Side-chain choices for a minibinder against a phasin domain protein

The surface this binder covers is almost entirely helical, with leucine, alanine and methionine side chains lying among acidic residues and arginines. It belongs to a phasin domain-containing protein from Betaproteobacteria, and the binder is a 67-residue miniprotein with three helices.

Target sequence: MSGFGHFARTALELEREIFKRGLLIGLDWQDPATMRALAHEALTCTTDCRLGLLRNHDAKARGRGELFALSEMMLDTMRQSAQVGVHTQGGPAWKAFGRALYEESARLGAGSSN

Starting binder sequence: SEEERRSNYLIFSALVSAIAREEGEYDEEELEEAKRFFADEAGPLDPRNLSRRLVERIRRFFRRFLR

Backbone model:
């Protein structure tokens, strides 16, 4: 009970915050090339890179850093909810970006093993 | 505001998770302990003000787990 309600509430909060950052930086969630490029940047942006974005004087750079952080929390939330049999789907922004993250992660993993 | 504090916590939590992942394998219980511990010490949790010193303390927390 509490686990289900917690995950659903957290996913709603994360979707809202992710969407707000997309508006700030001018993302087109329906453009596959944009989503793939953004996913690649998110997956290769280490902690030092992310901190540099979060402390940047440019609001759009800060928005990108926050988007990457929020997306990681959404992945963690979904992983944890799945462990207890709860499926949280997120909203339209996350469905677009989460799919791109999954696909790009697979591409990077395949390249690494090759 | 409460909404801002919650948003800052979510971003802070993601940073702790990313650091733990970079340092290697981690226990979910230890991850949650780190989030509580460093959030309690970090004041307003504004991600724009996170110091390099705080990040290094978080890294050392997870390094001791791997050793």
């Amino acid at each position: 009970m509490s686990g289900f309600g917690h995950f659903a509430r957290t996913a709603l909060e994360l979707e809202r915050e992710i969407f707000k950052r997309g508006l700030l930086i001018g993302l087109d969630w329906q453009d596959p090339a944009t989503m793939r490029a953004l996913a690649h940047e998110a997956l290769t942006c280490t902690t030092d890179c992310r901190l540099g974005l979060l402390r940047n004087h440019d609001a759009k750079a800060r928005g990108r850093g926050e988007l990457f952080a929020l997306s990681e929390m959404m992945l963690d939330t979904m992983r944890q909810s799945a462990q207890v049999g709860v499926h949280t789907q997120g909203g339209p922004a996350w469905k677009a970006f989460g799919r791109a993250l999954y696909e790009e992660s697979a591409r990077l993993g395949a390249g690494s093993s090759n | 505001s409460e909404e801002e504090r919650r948003s800052n916590y979510l971003i802070f939590s993601a940073l702790v998770s990313a650091i733990a992942r970079e340092e290697g394998e981690y226990d979910e219980e230890e991850l949650e302990e780190a989030k509580r511990f460093f959030a309690d010490e970090a004041g307003p949790l504004d991600p724009r003000n996170l110091s390099r010193r705080l990040v290094e303390r978080i890294r050392r927390f997870f390094r001791r787990f791997l050793r």

All structures and binding effects described here are computed, so they are plausible estimates rather than measurements.

In the starting model, the binder's first helix makes most of the contacts. Its L10, I11, S13 and A14 rest against a patch formed by target L14, E66, A69, L70 and M73, while its R6, S7, S17, R21 and E22 make polar contacts. Each mutant is compared with the reference, the best design so far, which at first is the starting binder.

What does R21->Y/R48->H/V55->F do to the binder? Predicted binding is reduced, and the mutant cannot be placed reliably on the target. In the reference, binder R21 forms salt bridges with target E72 and D76, binder R48 lies against target R62, and binder V55 touches target L51. Losing the salt bridges is a plausible cost, but the three substitutions are not tested separately.

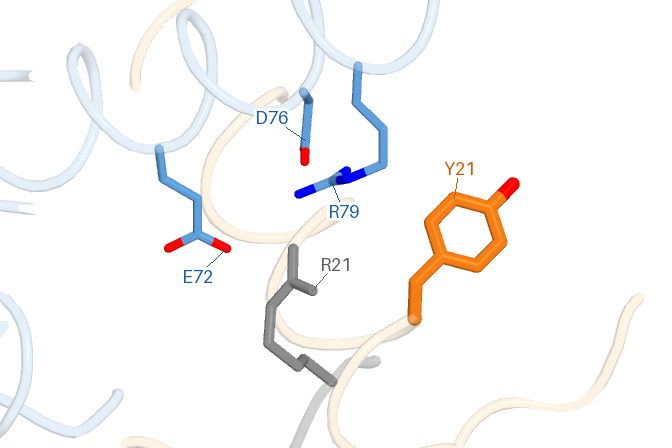
Binder R21->Y is overlaid on the reference pose near target E72, D76 and R79, with the old side chain gray, the new one orange and target residues blue. Only one of the repeated predictions is pictured each time, with dashes for its possible hydrogen bonds; the text counts only contacts that most of the models share.

How does E25->D/D40->E compare? Predicted binding is essentially unchanged, and the reference stays. Binder position 25 is in a loop and position 40 is in the second helix, and neither holds a lasting contact with the target before or after. Both substitutions also preserve the negative charge.

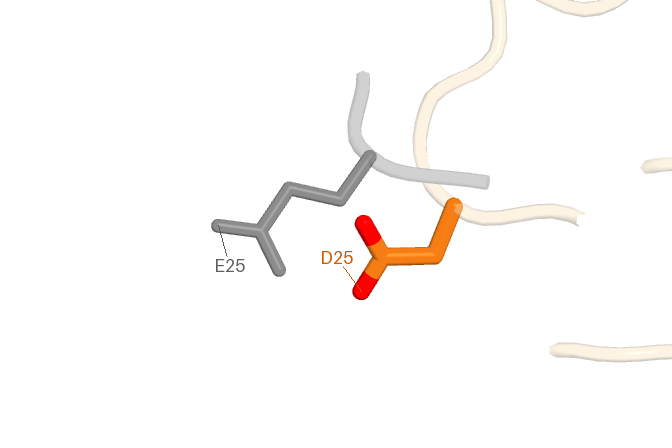
Binder E25->D is shown, with no target residue near enough to draw.

What follows from A39->L/P44->G/L45->I? The mutant performs about as well as the reference in silico and is not carried forward. These binder positions, in the second helix and the following loop, do not engage the target with either set of side chains. Binder R48 picks up a contact with target L54, without evident benefit.

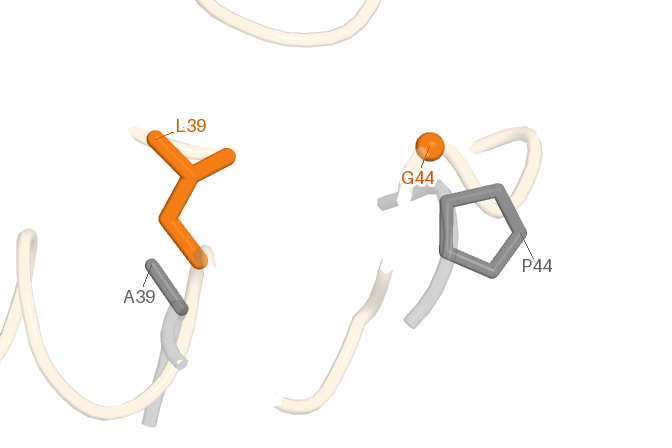
Binder A39->L and P44->G are shown, with no target residue within drawing range.

How does the binder fare with S7->K/L10->F/L50->H? It underperforms in silico, with no dependable bound arrangement. In the reference, binder S7 hydrogen-bonds to target E17, binder L10 rests on target L14, and the binder's loop residue L50 only grazes target L51 and R55. Lysine might be repelled by nearby target R21, or phenylalanine might fit poorly in the leucine's space, but neither idea is tested alone.

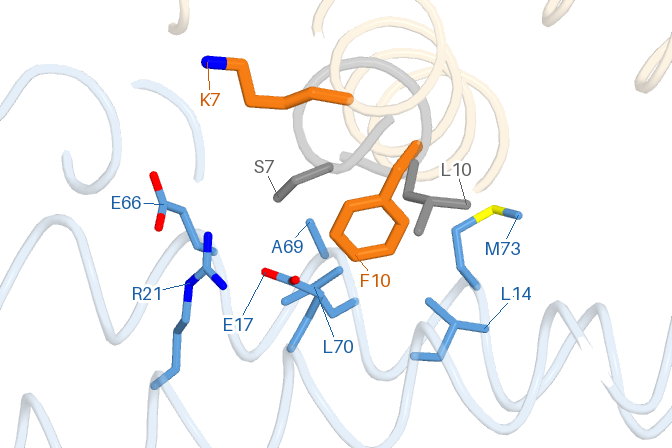
Binder L10->F and S7->K are overlaid on the reference pose among target L14, E17, R21, E66 and L70.

What is the effect of A14->F/E28->K? Predicted binding is reduced, and the binder's placement becomes uncertain. Binder A14 sits against target A69 and M73, whereas binder E28, in the second helix, only brushes target Q80. A phenyl ring in place of a methyl group could hold the helices apart, although the charge reversal may also contribute.

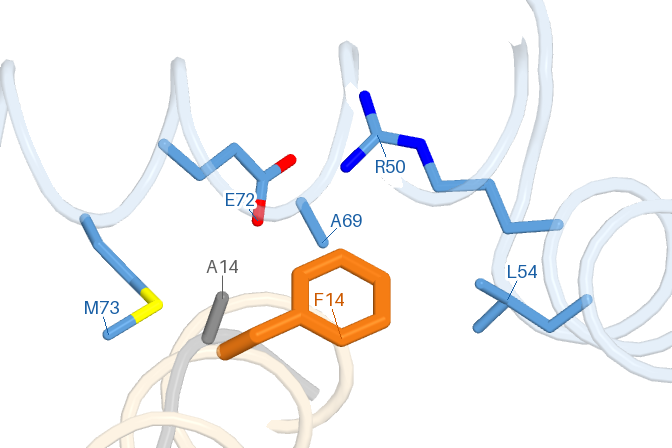
Binder A14->F is shown with target R50, L54, A69, E72 and M73.

Where does R6->D/E28->N stand? It is about level with the reference in silico and is not kept. Binder R6 gives up its salt bridge to target E13, binder position 28 loses its faint touch on target Q80, and neither new side chain finds a steady partner. That salt bridge therefore appears dispensable in this setting.

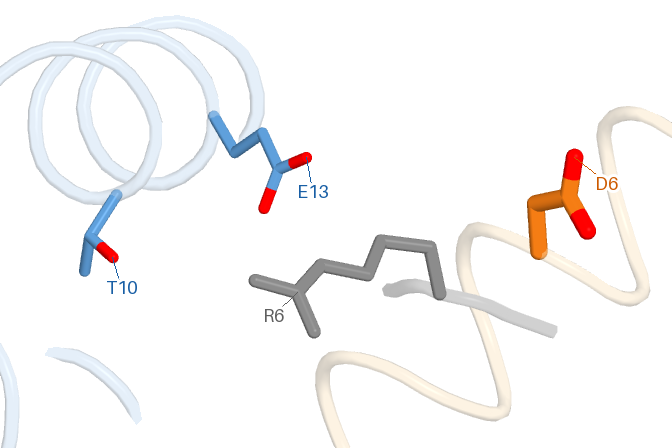
Binder R6->D is shown beside target T10 and E13.

What happens with A20->V/D40->E? This mutant underperforms in silico and has no trustworthy docked position. Neither binder residue steadily touches the target in the reference, so the contacts do not explain the result. Since D40->E is tolerated in an earlier mutant, suspicion falls on the valine, whose branched side chain generally suits a helix less well than alanine does.

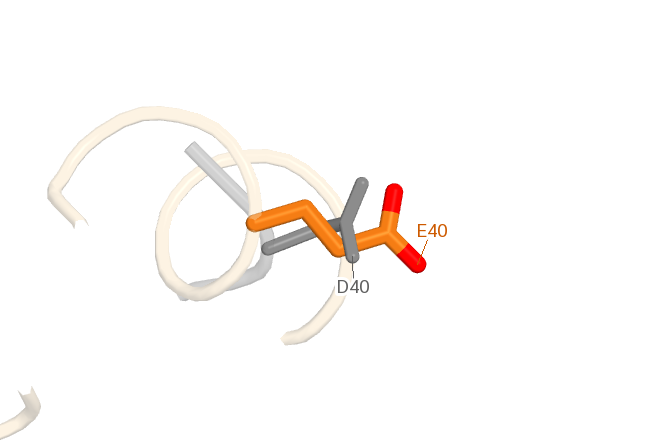
Binder D40->E is shown, with no target residue close enough to include.

How does S7->R/E22->Y perform? Predicted binding is reduced, and the model settles on no clear complex. In the reference, binder E22 lies against target T47 and hydrogen-bonds to both its side chain and its backbone, an arrangement that tyrosine is unlikely to reproduce. The mutant also replaces the serine that bonds to target E17 with a long, positive side chain, so either site could be responsible.

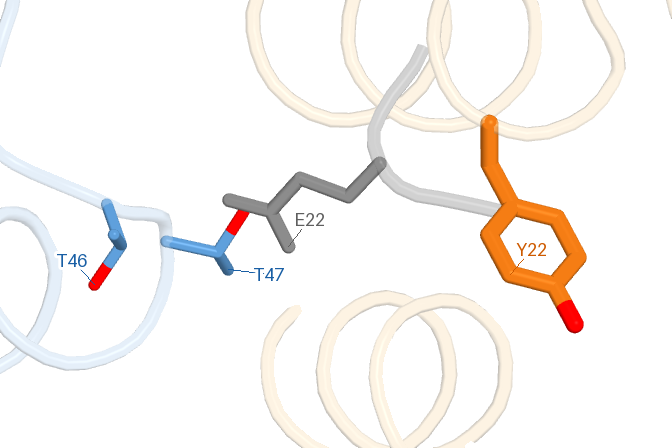
Binder E22->Y is overlaid on the reference pose next to target T46 and T47.

What comes of R6->E/E22->R/R59->L? The mutant underperforms in silico, and its position on the target is unresolved. The replaced binder residues all make polar contacts: R6 with target E13, E22 with target T47, and R59, in the third helix, with target D48. Because an acidic residue is tolerated earlier at position 6, the other two substitutions are the likelier causes.

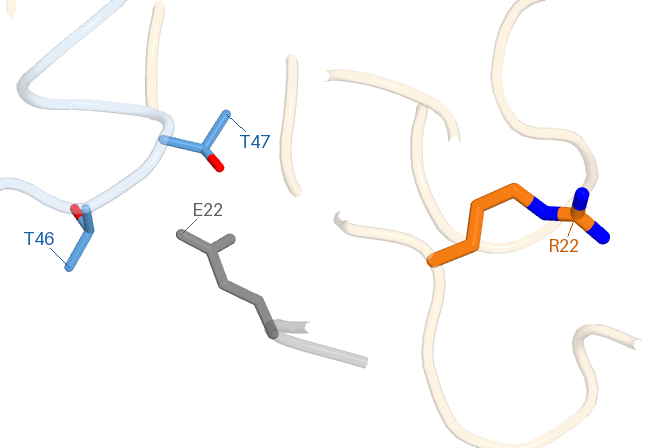
Binder E22->R is superimposed on the reference pose beside target T46 and T47.

How does S17->R/L50->Y compare? It outperforms the reference in silico, and both substitutions are carried forward. Where binder S17 offers a hydrogen bond to target D76, arginine forms a salt bridge with it and lies along both E72 and D76, though close to the like charge of target R79. In the binder's loop, Y50 turns a glancing contact into packing against target L51 and L54, with a backbone hydrogen bond to target R55.

Fuller contact at either site could explain the gain. It comes even though binder S7 loses its bond to target E17 and binder R21 loses its salt bridge to target D76.

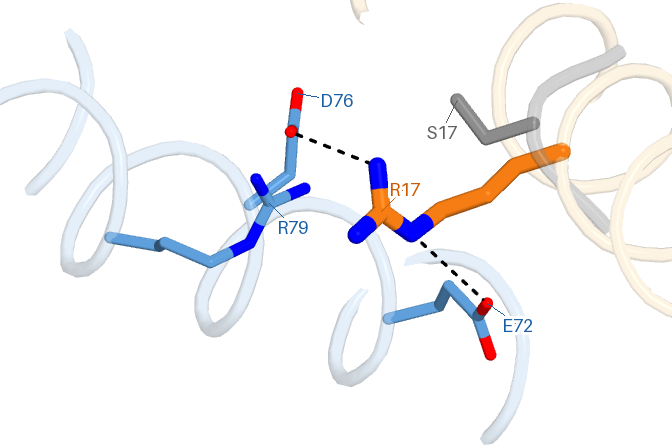
Binder S17->R is shown with target E72, D76 and R79.

What does R6->N/R21->N do? Predicted binding is reduced, so the reference stands. Binder N6 does not maintain the link to target E13, and binder N21 merely skims target E72 and D76, where arginine makes a salt bridge to E72. Packing of binder R17 on target E72 and of binder I19 on target T47 also disappears. Given the earlier tolerance at position 6, the loss of binder R21 probably matters more.

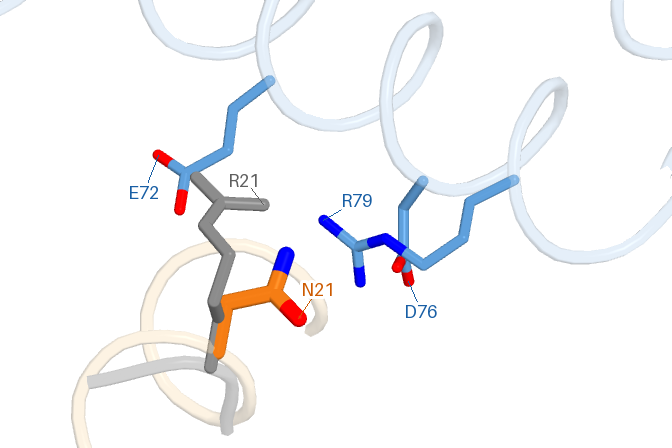
Binder R21->N is shown near target E72, D76 and R79, with the old binder overlaid on the new pose.

What is the result of S7->Y/R36->E? Predicted binding is improved, and this mutant becomes the reference. Binder S7 by now hydrogen-bonds to target R21. Tyrosine keeps that bond, adds one to target E66, and lays its ring against target E17, R21, E66 and L70. Binder position 36, in the second helix, has no lasting target contact in either form, so the tyrosine is the likelier source of the gain. Some packing is lost elsewhere, including that of binder L10 on target L14 and L70.

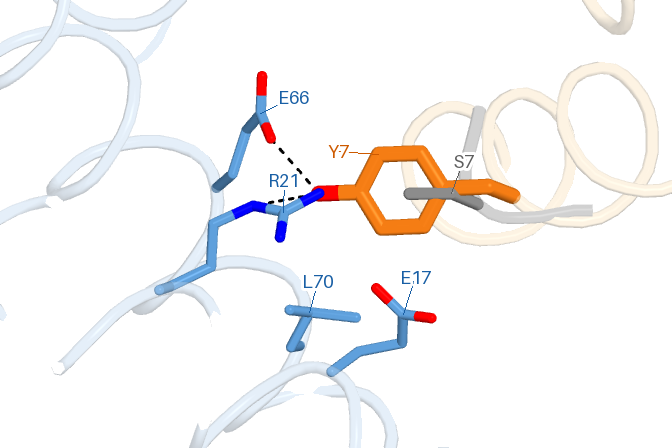
Binder S7->Y is shown among target E17, R21, E66 and L70.

How does the binder fare with I11->F/S13->F/R21->Y? It underperforms by a wide margin in silico, with no credible placement. In the reference, binder I11 nestles among target L54, E66, A69 and L70, and binder S13 touches target M73. Two added rings may overfill this closely fitted region, while tyrosine cannot replace the salt bridge from binder R21 to target E72.

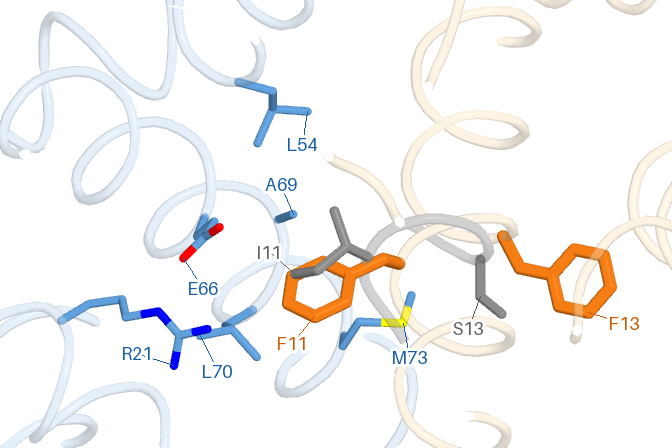
Binder I11->F and S13->F are shown with target R21, L54, E66, A69, L70 and M73.

What follows from A14->G/R17->L/R52->D? Predicted binding is greatly improved, and all three substitutions enter the reference. Binder L17 gives up the salt bridge to target D76 but packs against target E72, M73 and D76, and it no longer puts a positive charge beside target R79. In the third helix, binder R52 pairs with target D48 while sitting near target R55, whereas aspartate forms a salt bridge with R55 itself.

Binder G14 makes lighter contact with target A69 and M73 than alanine does. Elsewhere, binder L10 gains packing on target E13 and L14, while binder I11 and P47 lose touch with target L54. Relief of charge repulsion and a slight resettling of the first helix are reasonable explanations, but the credit cannot be divided.

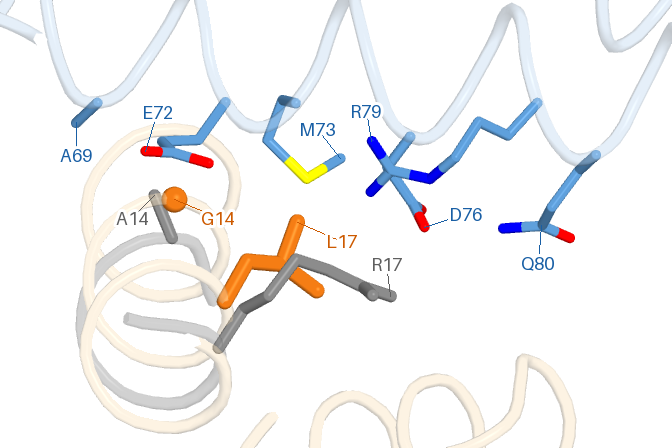
Binder R17->L and A14->G are shown with target A69, E72, M73, D76, R79 and Q80.

Where does Y7->S/L54->D stand? It falls far below the reference in silico, and no reliable complex emerges. Serine lacks the ring that binder Y7 sets against target E17, E66 and L70, and it is probably too short to link target R21 and E66. The binder's own L54, in the third helix, has no steady target contact, but a charge there could disturb the binder's fold.

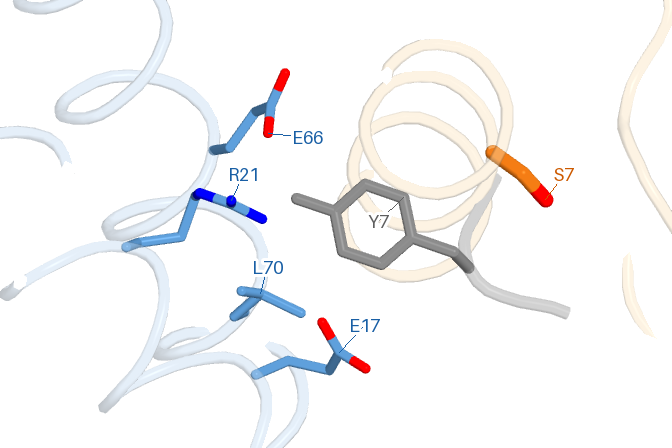
Binder Y7->S is overlaid on the reference pose among target E17, R21, E66 and L70.

What is the effect of L17->N/R48->Y? Predicted binding is sharply reduced. Binder N17 scarcely reaches target E72, M73 and D76, which leucine covers, and binder L10 and A18 also lose some packing. In the loop, binder Y48 rests on target R55 and R62 and removes a like-charge pairing with R62, which looks harmless. The lost packing at position 17 is thus the more plausible cause, though it is not isolated.

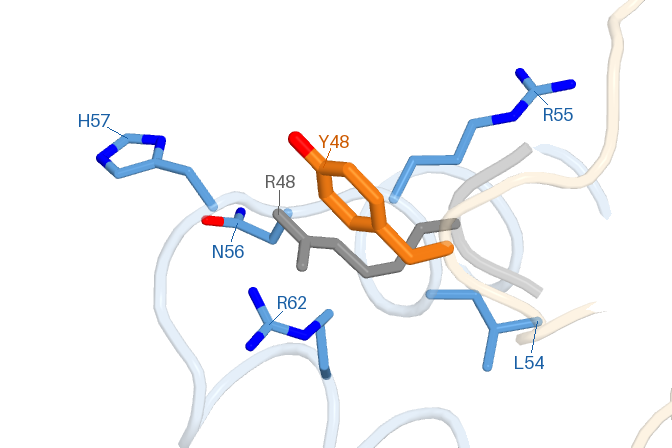
Binder R48->Y is shown with target L54, R55, N56, H57 and R62.

How does L10->Q/A18->E/R21->H perform? The mutant underperforms heavily in silico and cannot be positioned with confidence. In the reference, binder L10 contacts target E13, L14 and L70, binder A18 fits against target R50 and E72, and binder R21 pairs with that same E72. Glutamine makes a nonpolar contact polar, glutamate adds bulk and negative charge near E72, and histidine is short and mostly uncharged. Any of these could contribute.

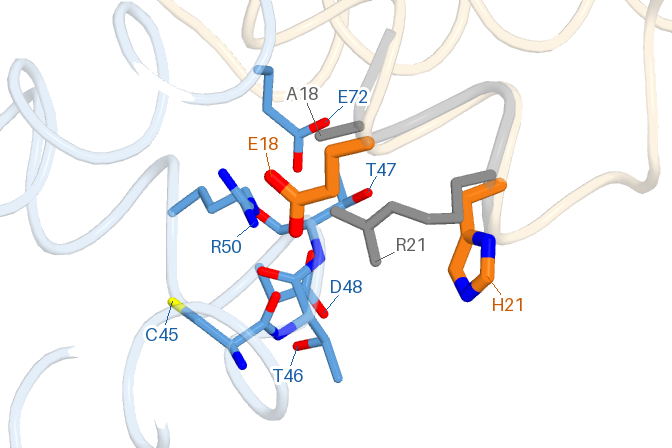
Binder A18->E and R21->H are overlaid on the reference pose near target T47, D48, R50 and E72.

The best design overall is the reference that results from A14->G/R17->L/R52->D. It differs from the start by S7->Y/A14->G/S17->L/R36->E/L50->Y/R52->D and far outperforms it in silico, with a confidently modelled interface.

Final binder sequence: SEEERRYNYLIFSGLVLAIAREEGEYDEEELEEAKEFFADEAGPLDPRNYSDRLVERIRRFFRRFLR

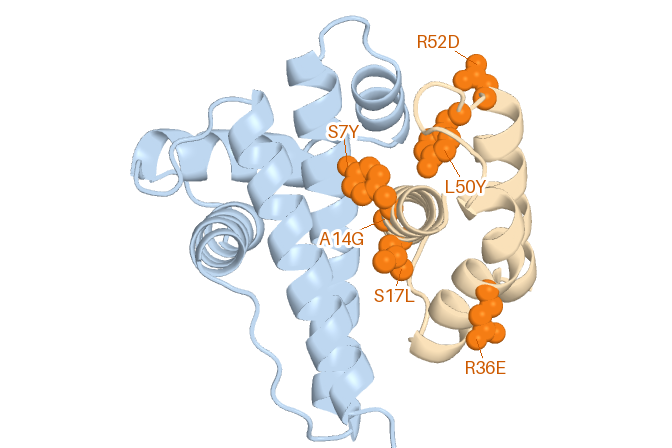
The whole final complex is shown with the target pale blue, the binder pale orange and the side chains that differ from the start as orange spheres.

The predictions favor a binder whose first helix carries the interface, although grouped substitutions make each single preference an inference. Tyrosine at binder position 7 combines packing with hydrogen bonds to target R21 and E66. Aliphatic side chains at binder positions 10, 11 and 17 cover the stretch from target L14 and L70 to M73 and D76, with small residues at binder positions 13, 14 and 18. Binder R21 supplies a positive charge for target E72, and binder E22 a hydrogen bond for target T47. Beyond that helix, the favored design sets tyrosine at position 50 against target L51 and L54, and an acidic residue at position 52 beside target R55.

The predictions disfavor mutants that crowd the middle of the first helix with phenylalanine, put a positive charge at binder position 7, exchange the leucines at 10 or 17 for polar amides, or replace binder R21 or E22. Substitutions away from the interface show no clear predicted benefit, and those that may strain the binder's own helices call for caution.